# Varying a nanobody against a Taibaiella thioredoxin-like protein

The target is a thioredoxin-like protein from Taibaiella.

Target sequence: MTRRLAGTIYLLFILLLPFNTGAQVFTDPDKAFAAAAGNNRRVLLVFQGSDWCIPCIRLERQVLSSPRFLQFVQDSLVVLKADFPQRSKIDPALASRYDKLAASFNPEGAFPKILLLSAQQQNLATLAQTGLATEPFIAQIKALLRSYAAKM

Starting nanobody, numbered sequentially along the chain: QVQLVESGGGLVQPGGSLRLSCAASGFTISDVRMGWYRQAPGKQRELVARFFDEDNTEYADSVKGRFTISGDNAKNTVYLQMNSLKPEDTAVYYCNAMIIIYGGGSRRLLYWGQGTQVTVSS

A model of the two together, with the target as the first chain:
């Protein structure tokens, strides 16, 4: 009697546990937009130049890689990092997908450029300030998420 | 001011070879990432090869071992040597340059050539 009841509770507990959606920081566009759609999240699209763009490198090191930002992202947002190296190697198939994103969302070629998109790739907003410290950077994103919450 | 002029396309039988040239002006190719892209009818433009220098080159899986990208700094020209050509290599081939402009915010500008047709058929 007690073993069957314990087994049933264990199974229900497993089924009721929130799945960890895993990493919410992606380099693969298809995986990022699929995760966003599956979890009803917005996508933060970050255009980077990892071997030439000094403000991009600073943003990555000081903000995007920080534990505080990663904790914020885990429950709030999908992040897609699209990198455009000058010298470093990148998978040609991935580079082609990044070129398509840039044609749609960064035709002027600004770096860094950070956009809030819907899971369906609608451009909702471009972040006005990309050089902020971690807490003001998060606050900027939270304000945009509130502004576009009714349109989800 | 920036110009890229492709040449060397044509009709070739399967198994044949072609050498594409991309003559650049308005910048020095050694300062810039260069590339070759192709677009077959009804398909999206795809990356074929990228070149910054001999240590920083990349090829699409579909052309590895058959195509070689190289630069001639004296002529300011990038080449694509295309060997063992297949019907699926039929496309318009475009030269591309990624130019970085520093100052008031970094900018990445893409420049494209006019394209040169490569047709592989018997």
């Amino acid at each position: 009697m007690t073993r069957r009841l314990a087994g049933t509770i264990y199974l229900l507990f497993i089924l009721l546990l929130p799945f960890n959606t895993g990493a919410q920081v992606f380099t693969d566009p298809d995986k990022a937009f699929a995760a966003a759609a599956g979890n009803n999240r917005r996508v933060l699209l970050v255009f980077q130049g990892s071997d030439w763009c000094i403000p991009c490198i600073r943003l990555e090191r000081q903000v995007l890689s920080s534990p505080r930002f990663l904790q914020f992202v885990q429950d709030s947002l999908v992040v897609l990092k699209a990198d455009f190296p000058q010298r470093s190697k990148i998978d040609p198939a991935l580079a082609s997908r990044y070129d398509k994103l840039a044609a749609s969302f960064n035709p002027e070629g600004a770096f860094p450029k950070i956009l809030l998109l819907s899971a369906q790739q609608q451009n909702l907003a471009t972040l006005a300030q990309t050089g902020l410290a971690t807490e003001p950077f998060i606050a900027q994103i939270k304000a945009l998420l509130r502004s576009y919450a009714a349109k989800m | 001011q920036v110009q890229l002029v492709e040449s060397g396309g044509g009709l070739v039988q399967p198994g044949g070879s072609l050498r594409l040239s991309c003559a650049a002006s308005g910048f020095t190719i050694s300062d810039v990432r260069m590339g070759w892209y192709r677009q077959a009818p009804g398909k999206q433009r795809e990356l074929v090869a990228r070149f910054f220098d001999e240590d920083n080159t990349e090829y699409a899986d579909s052309v590895k071992g058959r195509f070689t990208i190289s630069g001639d700094n004296a002529k300011n020209t990038v080449y694509l040597q295309m060997n063992s050509l297949k019907p699926e290599d039929t496309a318009v081939y475009y030269c591309n340059a990624m130019i970085i402009i520093y100052g008031g915010g970094s900018r990445r500008l893409l420049y494209w050539g006019q394209g040169t047709q490569v047709t592989v058929s018997s």

All structures and outcomes here are computed predictions and may differ from real binding.

## I100E, Y102R, R107G and L109I

In the binder's CDR3 loop, I100 rests against target W52 and Q86, while Y102, R107 and L109 make only glancing contact. After these changes, how well does the nanobody bind?

Result: Far less well, by prediction, so the starting design remains the parent. No reliable pose emerges. An acid may suit the tryptophan's greasy face poorly, though any change could contribute.

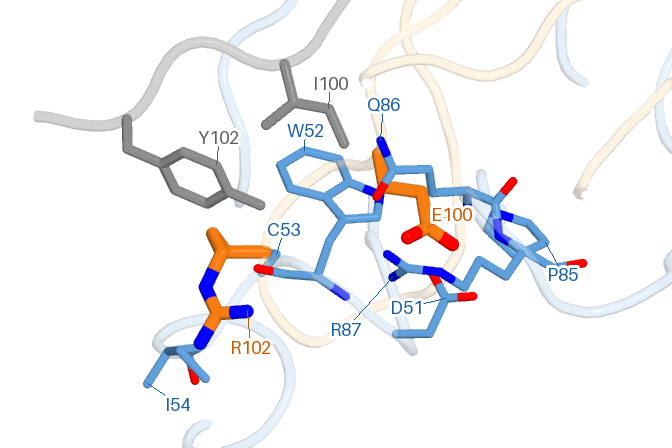
Y102R and I100E overlaid on the parent's pose near target W52 and Q86, with old side chains gray, new ones orange and target residues blue. Dashes in these pictures mark polar contacts in a single prediction; the text follows the consensus of the predictions, so the two can differ.

## F52Q, T57Q, E58R and R108G

In CDR2, F52 touches target Q86 and R87, T57 grazes K89, and E58 contacts K89 and I90. CDR3's R108 lies against target W52, F84 and F111 and forms a salt bridge with D99. Does this variant outperform the parent?

Result: No, it is predicted to underperform badly and is dropped. Its placement is uncertain. Glycine would leave the aromatic cluster unfilled, one plausible cause.

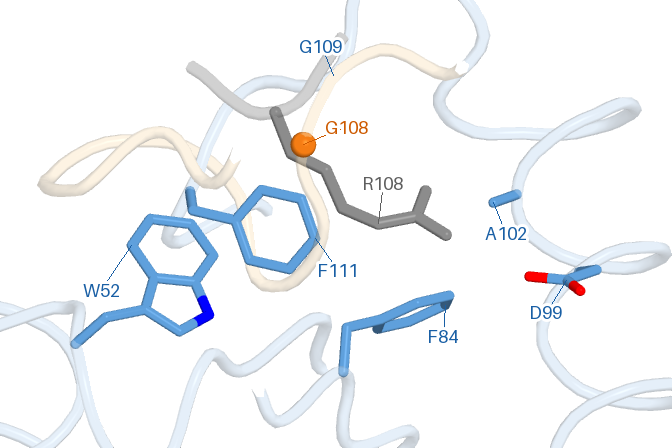
R108G overlaid on the parent's pose near target W52, F84 and F111.

## R33L, N56Y and S106K

CDR1's R33 hydrogen-bonds to target P85's backbone, N56 touches target R87, and S106 meets target W52 and F111's backbone. Does this variant enhance binding?

Result: No, predicted binding falls sharply, and the parent stays. The model finds no convincing complex. Leucine cannot make arginine's side-chain hydrogen bond, and lysine may crowd the tryptophan.

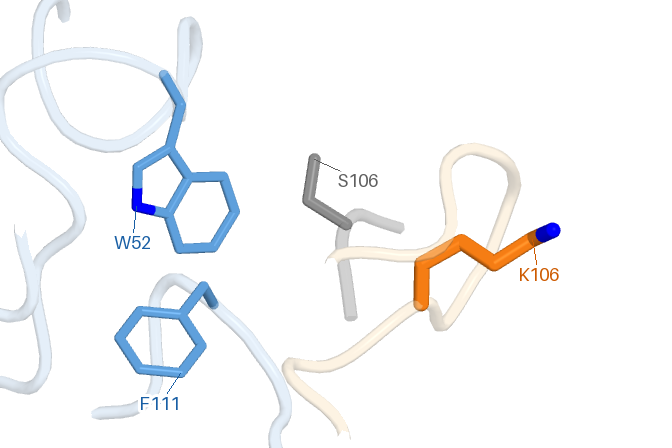
S106K overlaid on the parent's pose near target W52 and F111.

## R108M

Binder R108 combines aromatic contacts with its salt bridge to target D99. Is methionine here favourable or unfavourable?

Result: Favourable in the prediction, making this the new parent. M108 loses the salt bridge but keeps target W52, F84 and F111, plus a backbone hydrogen bond with G109. Binder Y37 and L110 now nestle against target D99. The aromatic cluster probably prefers an uncharged, flexible side chain.

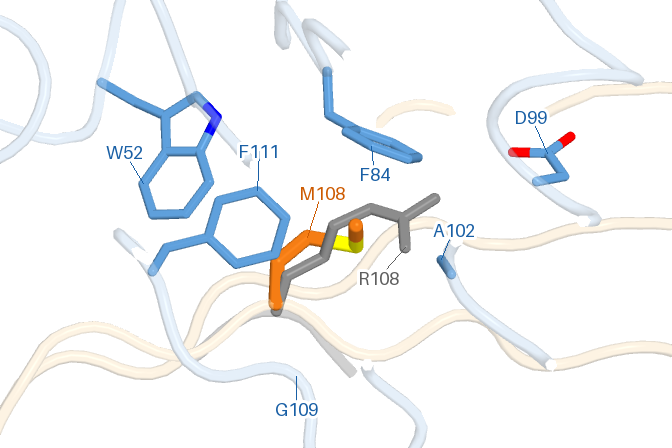
R108M among target W52, F84, D99 and F111.

## I100D, L109E and L110Y

Binder I100 contacts target W52 and Q86, L109 skims target P107 to G109, and L110 touches target D99. Should we expect these changes to improve the binder?

Result: No, expect a steep decline; the variant is discarded. No trustworthy pose appears. An acid again faces target W52, and the new glutamate may repel target E108.

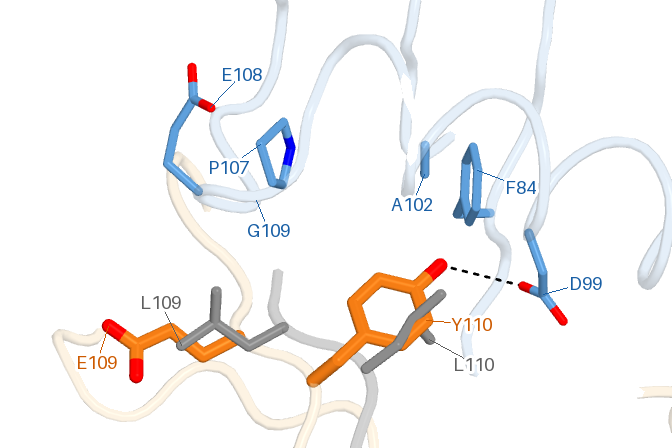
L110Y and L109E near target D99 and E108.

## R33Y, F52Y and T57Y

Binder R33 and F52 both touch target Q86, with F52 also reaching R87, while T57 brushes target K89. With three tyrosines, how well does the nanobody bind?

Result: Probably far less well, so the parent stands. The model cannot place it reliably. The added bulk may crowd this target loop.

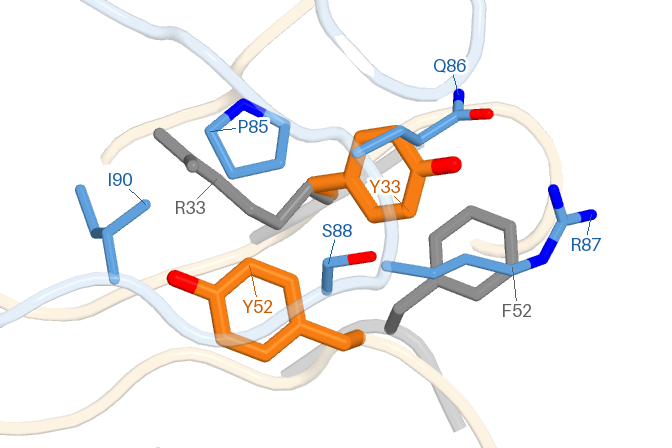
F52Y and R33Y overlaid on the parent's pose near target Q86 and R87.

## E58S, I100V, S106P and R107K

Binder E58 now touches target K89, I100 and S106 flank target W52, and R107 meets target G109. Does this variant outperform the parent?

Result: Yes, it is predicted to, and all four changes carry forward. S58 hydrogen-bonds to target I90's backbone and touches P92. P106 spreads across target W52, C53, P55 and F111, retaining the backbone bond to F111. V100 keeps target W52, and K107 keeps G109. Proline may fill this hydrophobic patch and stiffen CDR3, but its contribution is not isolated.

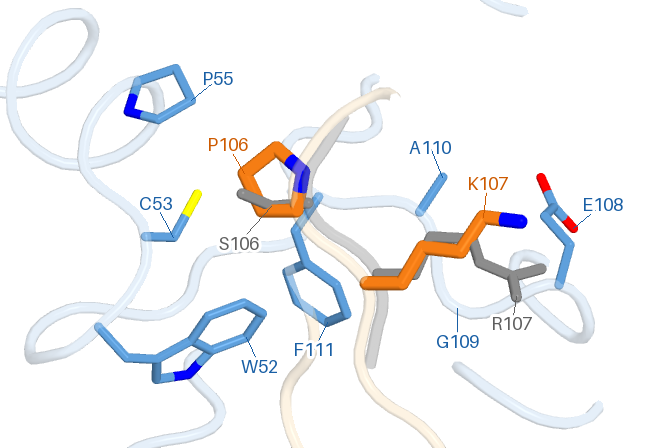
S106P and R107K near target W52, C53, P55 and G109.

## R50M, Y102R and L110H

Binder R50 hydrogen-bonds to the backbone of target P85 and S88, and Y102 to that of target W52. L110 has no lasting contact. Does this variant enhance binding?

Result: Yes, predicted binding improves, and this becomes the parent. M50 only skims the target and R102 loses steady contact, but H110 hydrogen-bonds to target D99, and binder M98 gains target F84 and a backbone bond to Q86. These gains may outweigh the losses, though the credit cannot be divided.

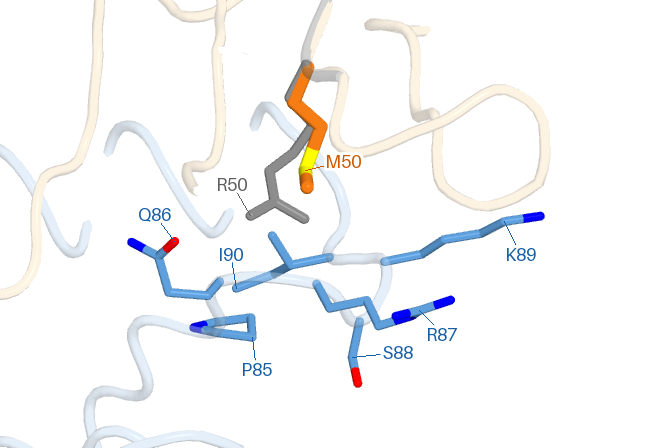
R50M beside target P85, S88 and I90.

## S58A, Y59W, K107V and L109R

Binder S58 bonds to target I90, Y59 grazes P92, K107 touches G109, and L109 lies lightly near E108. Are these changes favourable or unfavourable?

Result: Neither; they look neutral in the prediction, and the parent is kept. A58 loses the hydrogen bond but still touches target P92, while R109 bonds to target E108's backbone. W59 and V107 make little contact. Gains and losses may cancel.

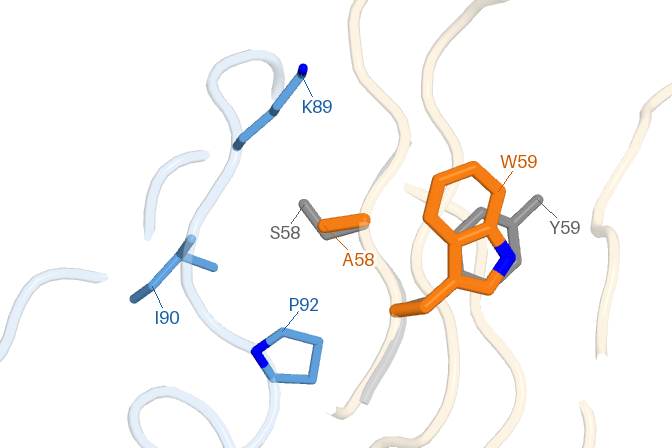
S58A and Y59W near target I90 and P92.

## R33K, D55F, N56S and S58G

Binder R33 holds target Q86, D55 brushes K89, N56 touches R87, and S58 engages I90 and P92. Should we expect improvement?

Result: No, expect a large decline; nothing carries forward. K33 and S56 find hydrogen bonds to the target's backbone, while G58 loses its own and F55 remains peripheral. Glycine may loosen CDR2, but the contacts do not explain so large a drop.

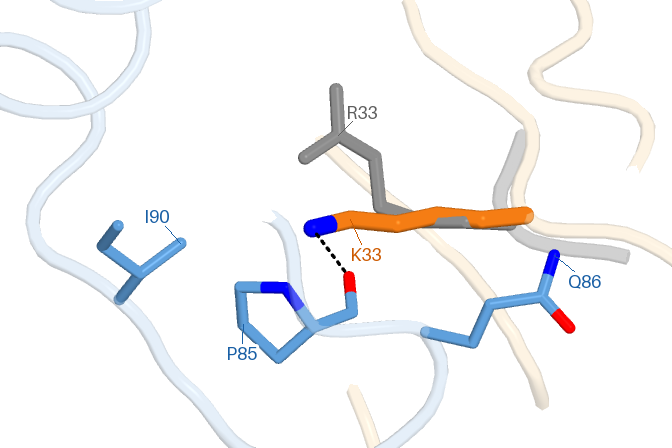
R33K beside target P85 and Q86.

## M108K

Binder M108 sits among target W52, F84 and F111. With lysine there, how well does the nanobody bind?

Result: Probably far less well, so methionine stays. This change alone leaves no dependable pose. Burying lysine's compact charge is probably costly, whereas the original arginine could lie flat against the rings and pair with target D99.

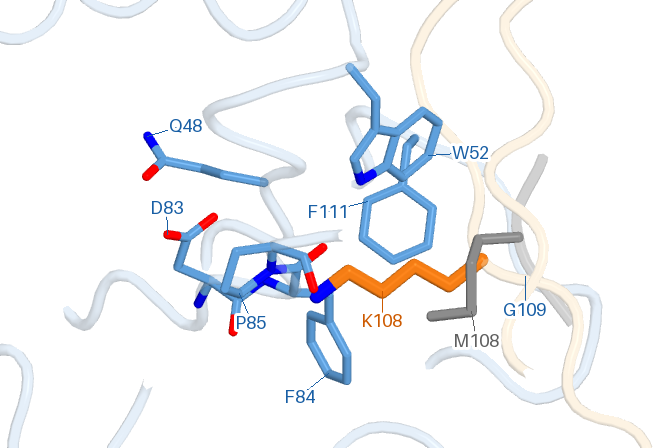
M108K overlaid on the parent's pose among target W52, F84 and F111.

## F52R, M98L, M108R and H110P

Binder F52 touches target R87, M98 meets F84 and Q86, M108 fills the aromatic cluster, and H110 bonds to target D99. Does this variant outperform the parent?

Result: No, it is predicted to fall far short and is set aside. Its pose is unresolved. The changes undo the helpful R108M, remove histidine's hydrogen-bonding group and put a positive charge beside target R87.

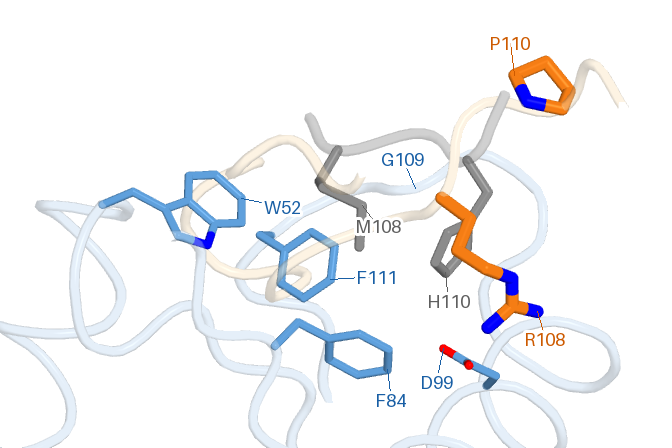
M108R and H110P overlaid on the parent's pose near target F84, D99 and F111.

## M50Q, D55W, S58E and V100I

Binder M50 and D55 skim target K89, S58 bonds to I90, and V100 touches W52 and Q86. Does this variant enhance binding?

Result: No, predicted binding drops greatly, and the parent remains. No credible complex forms. E58 and I100 were tolerated earlier, so the cause may be Q50, W55 or the altered surroundings.

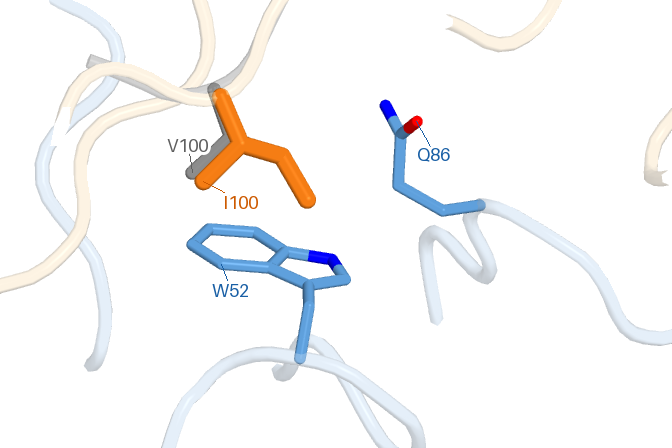
V100I overlaid on the parent's pose near target W52 and Q86.

## D31S, R33H and V100L

Binder D31 grazes target Q86, R33 holds it more closely, and V100 contacts both Q86 and W52. Are these changes favourable or unfavourable?

Result: Strongly unfavourable in the model, so they are dropped. The pose is uncertain. Histidine lacks arginine's reach, and leucine branches differently from valine; either might spoil the fit.

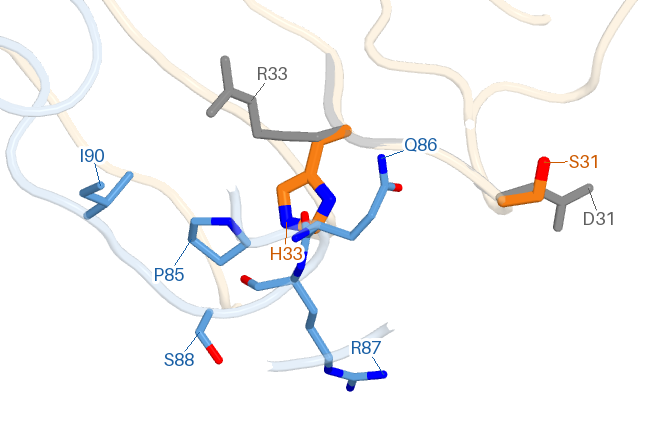
R33H and D31S overlaid on the parent's pose near target P85 and Q86.

## M50T, F52M, T57I and M98F

Binder M50 and T57 brush target K89, F52 lies against R87, and M98 contacts F84 and Q86. Should we expect improvement?

Result: No, expect a major decline; the parent is unchanged. The model settles on no clear pose. A rigid ring at binder position 98 may clash, while F52M removes a ring suited to target R87.

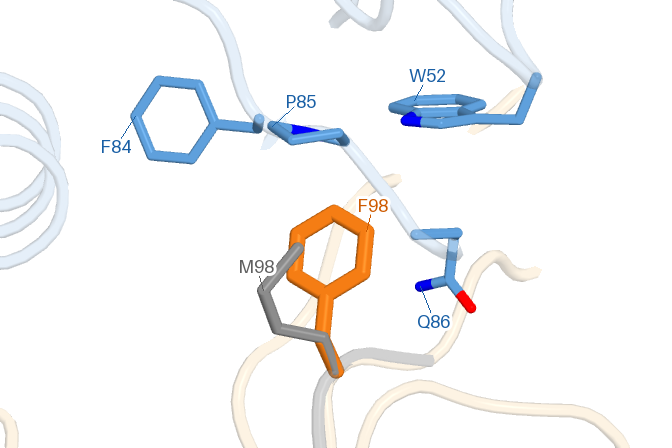
M98F overlaid on the parent's pose near target F84 and Q86.

## S58L, P106S, M108K and H110M

Binder S58 and H110 hydrogen-bond to target I90 and D99, P106 covers target C53 and P55, and M108 occupies the aromatic cluster. After these changes, how well does the nanobody bind?

Result: Probably far less well, and the variant is rejected. No reliable pose is found. M108K was damaging alone and could account for this, so we learn little about the others.

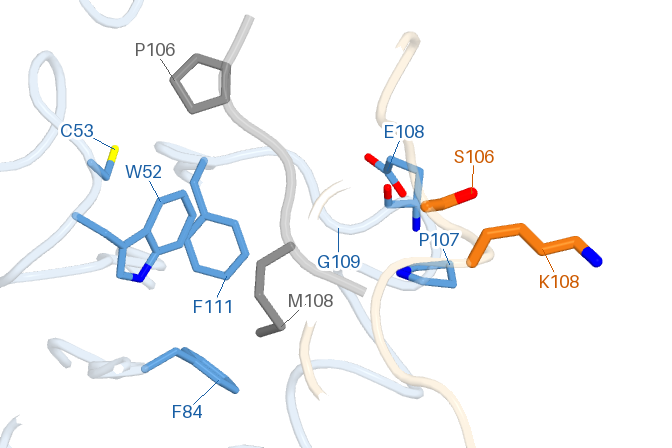
P106S and M108K overlaid on the parent's pose near target W52, C53 and F111.

## S58I

Binder S58 hydrogen-bonds to target I90's backbone and touches P92. Does isoleucine here outperform the parent?

Result: No, it is predicted to do far worse, so serine stays. I58 contacts target K89, I90 and P92 but lacks the hydrogen bond, and binder D53 and N56 lose their hold on target R87. Since the alanine variant tolerated losing that bond, branched bulk shifting CDR2 is the likelier cause.

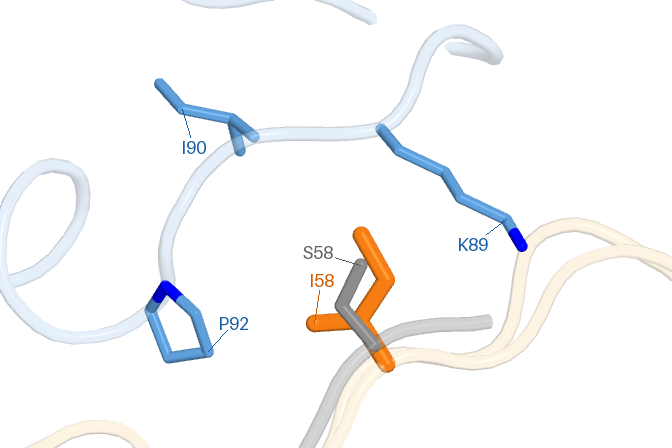
S58I beside target K89, I90 and P92.

## What the predictions favour

The best design carries R50M, E58S, I100V, Y102R, S106P, R107K, R108M and L110H. It has a confidently modelled interface and is predicted to bind far better than the start.

Final sequence: QVQLVESGGGLVQPGGSLRLSCAASGFTISDVRMGWYRQAPGKQRELVAMFFDEDNTSYADSVKGRFTISGDNAKNTVYLQMNSLKPEDTAVYYCNAMIVIRGGGPKMLHYWGQGTQVTVSS

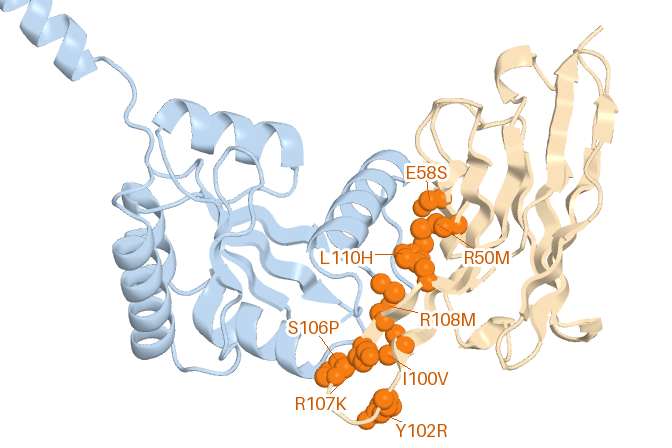
The final complex, with the target pale blue, the binder pale orange and changed side chains as orange spheres.

The predictions favour a nonpolar CDR3 surface against target W52, F84 and F111. The clearest preference is methionine at binder position 108, where arginine does worse and lysine far worse. M98, V100 and P106 complete this surface, although their roles are inferred from contacts and combined changes. The backbone at binder positions 106 and 108 bonds to target F111 and G109.

Around this core, binder R33 holds target Q86; binder F52, N56 and the acidic D53 engage target R87; and binder Y37 and H110 hydrogen-bond to target D99. Framework L47 meets target P92 and S96. Binder position 58 appears best kept small, ideally with a hydroxyl for target I90's backbone.

Avoid lysine at binder position 108 and isoleucine at 58, each predicted to be harmful alone. Acids at 100 and replacements of R33 or F52 also look risky, though these appear only alongside other changes.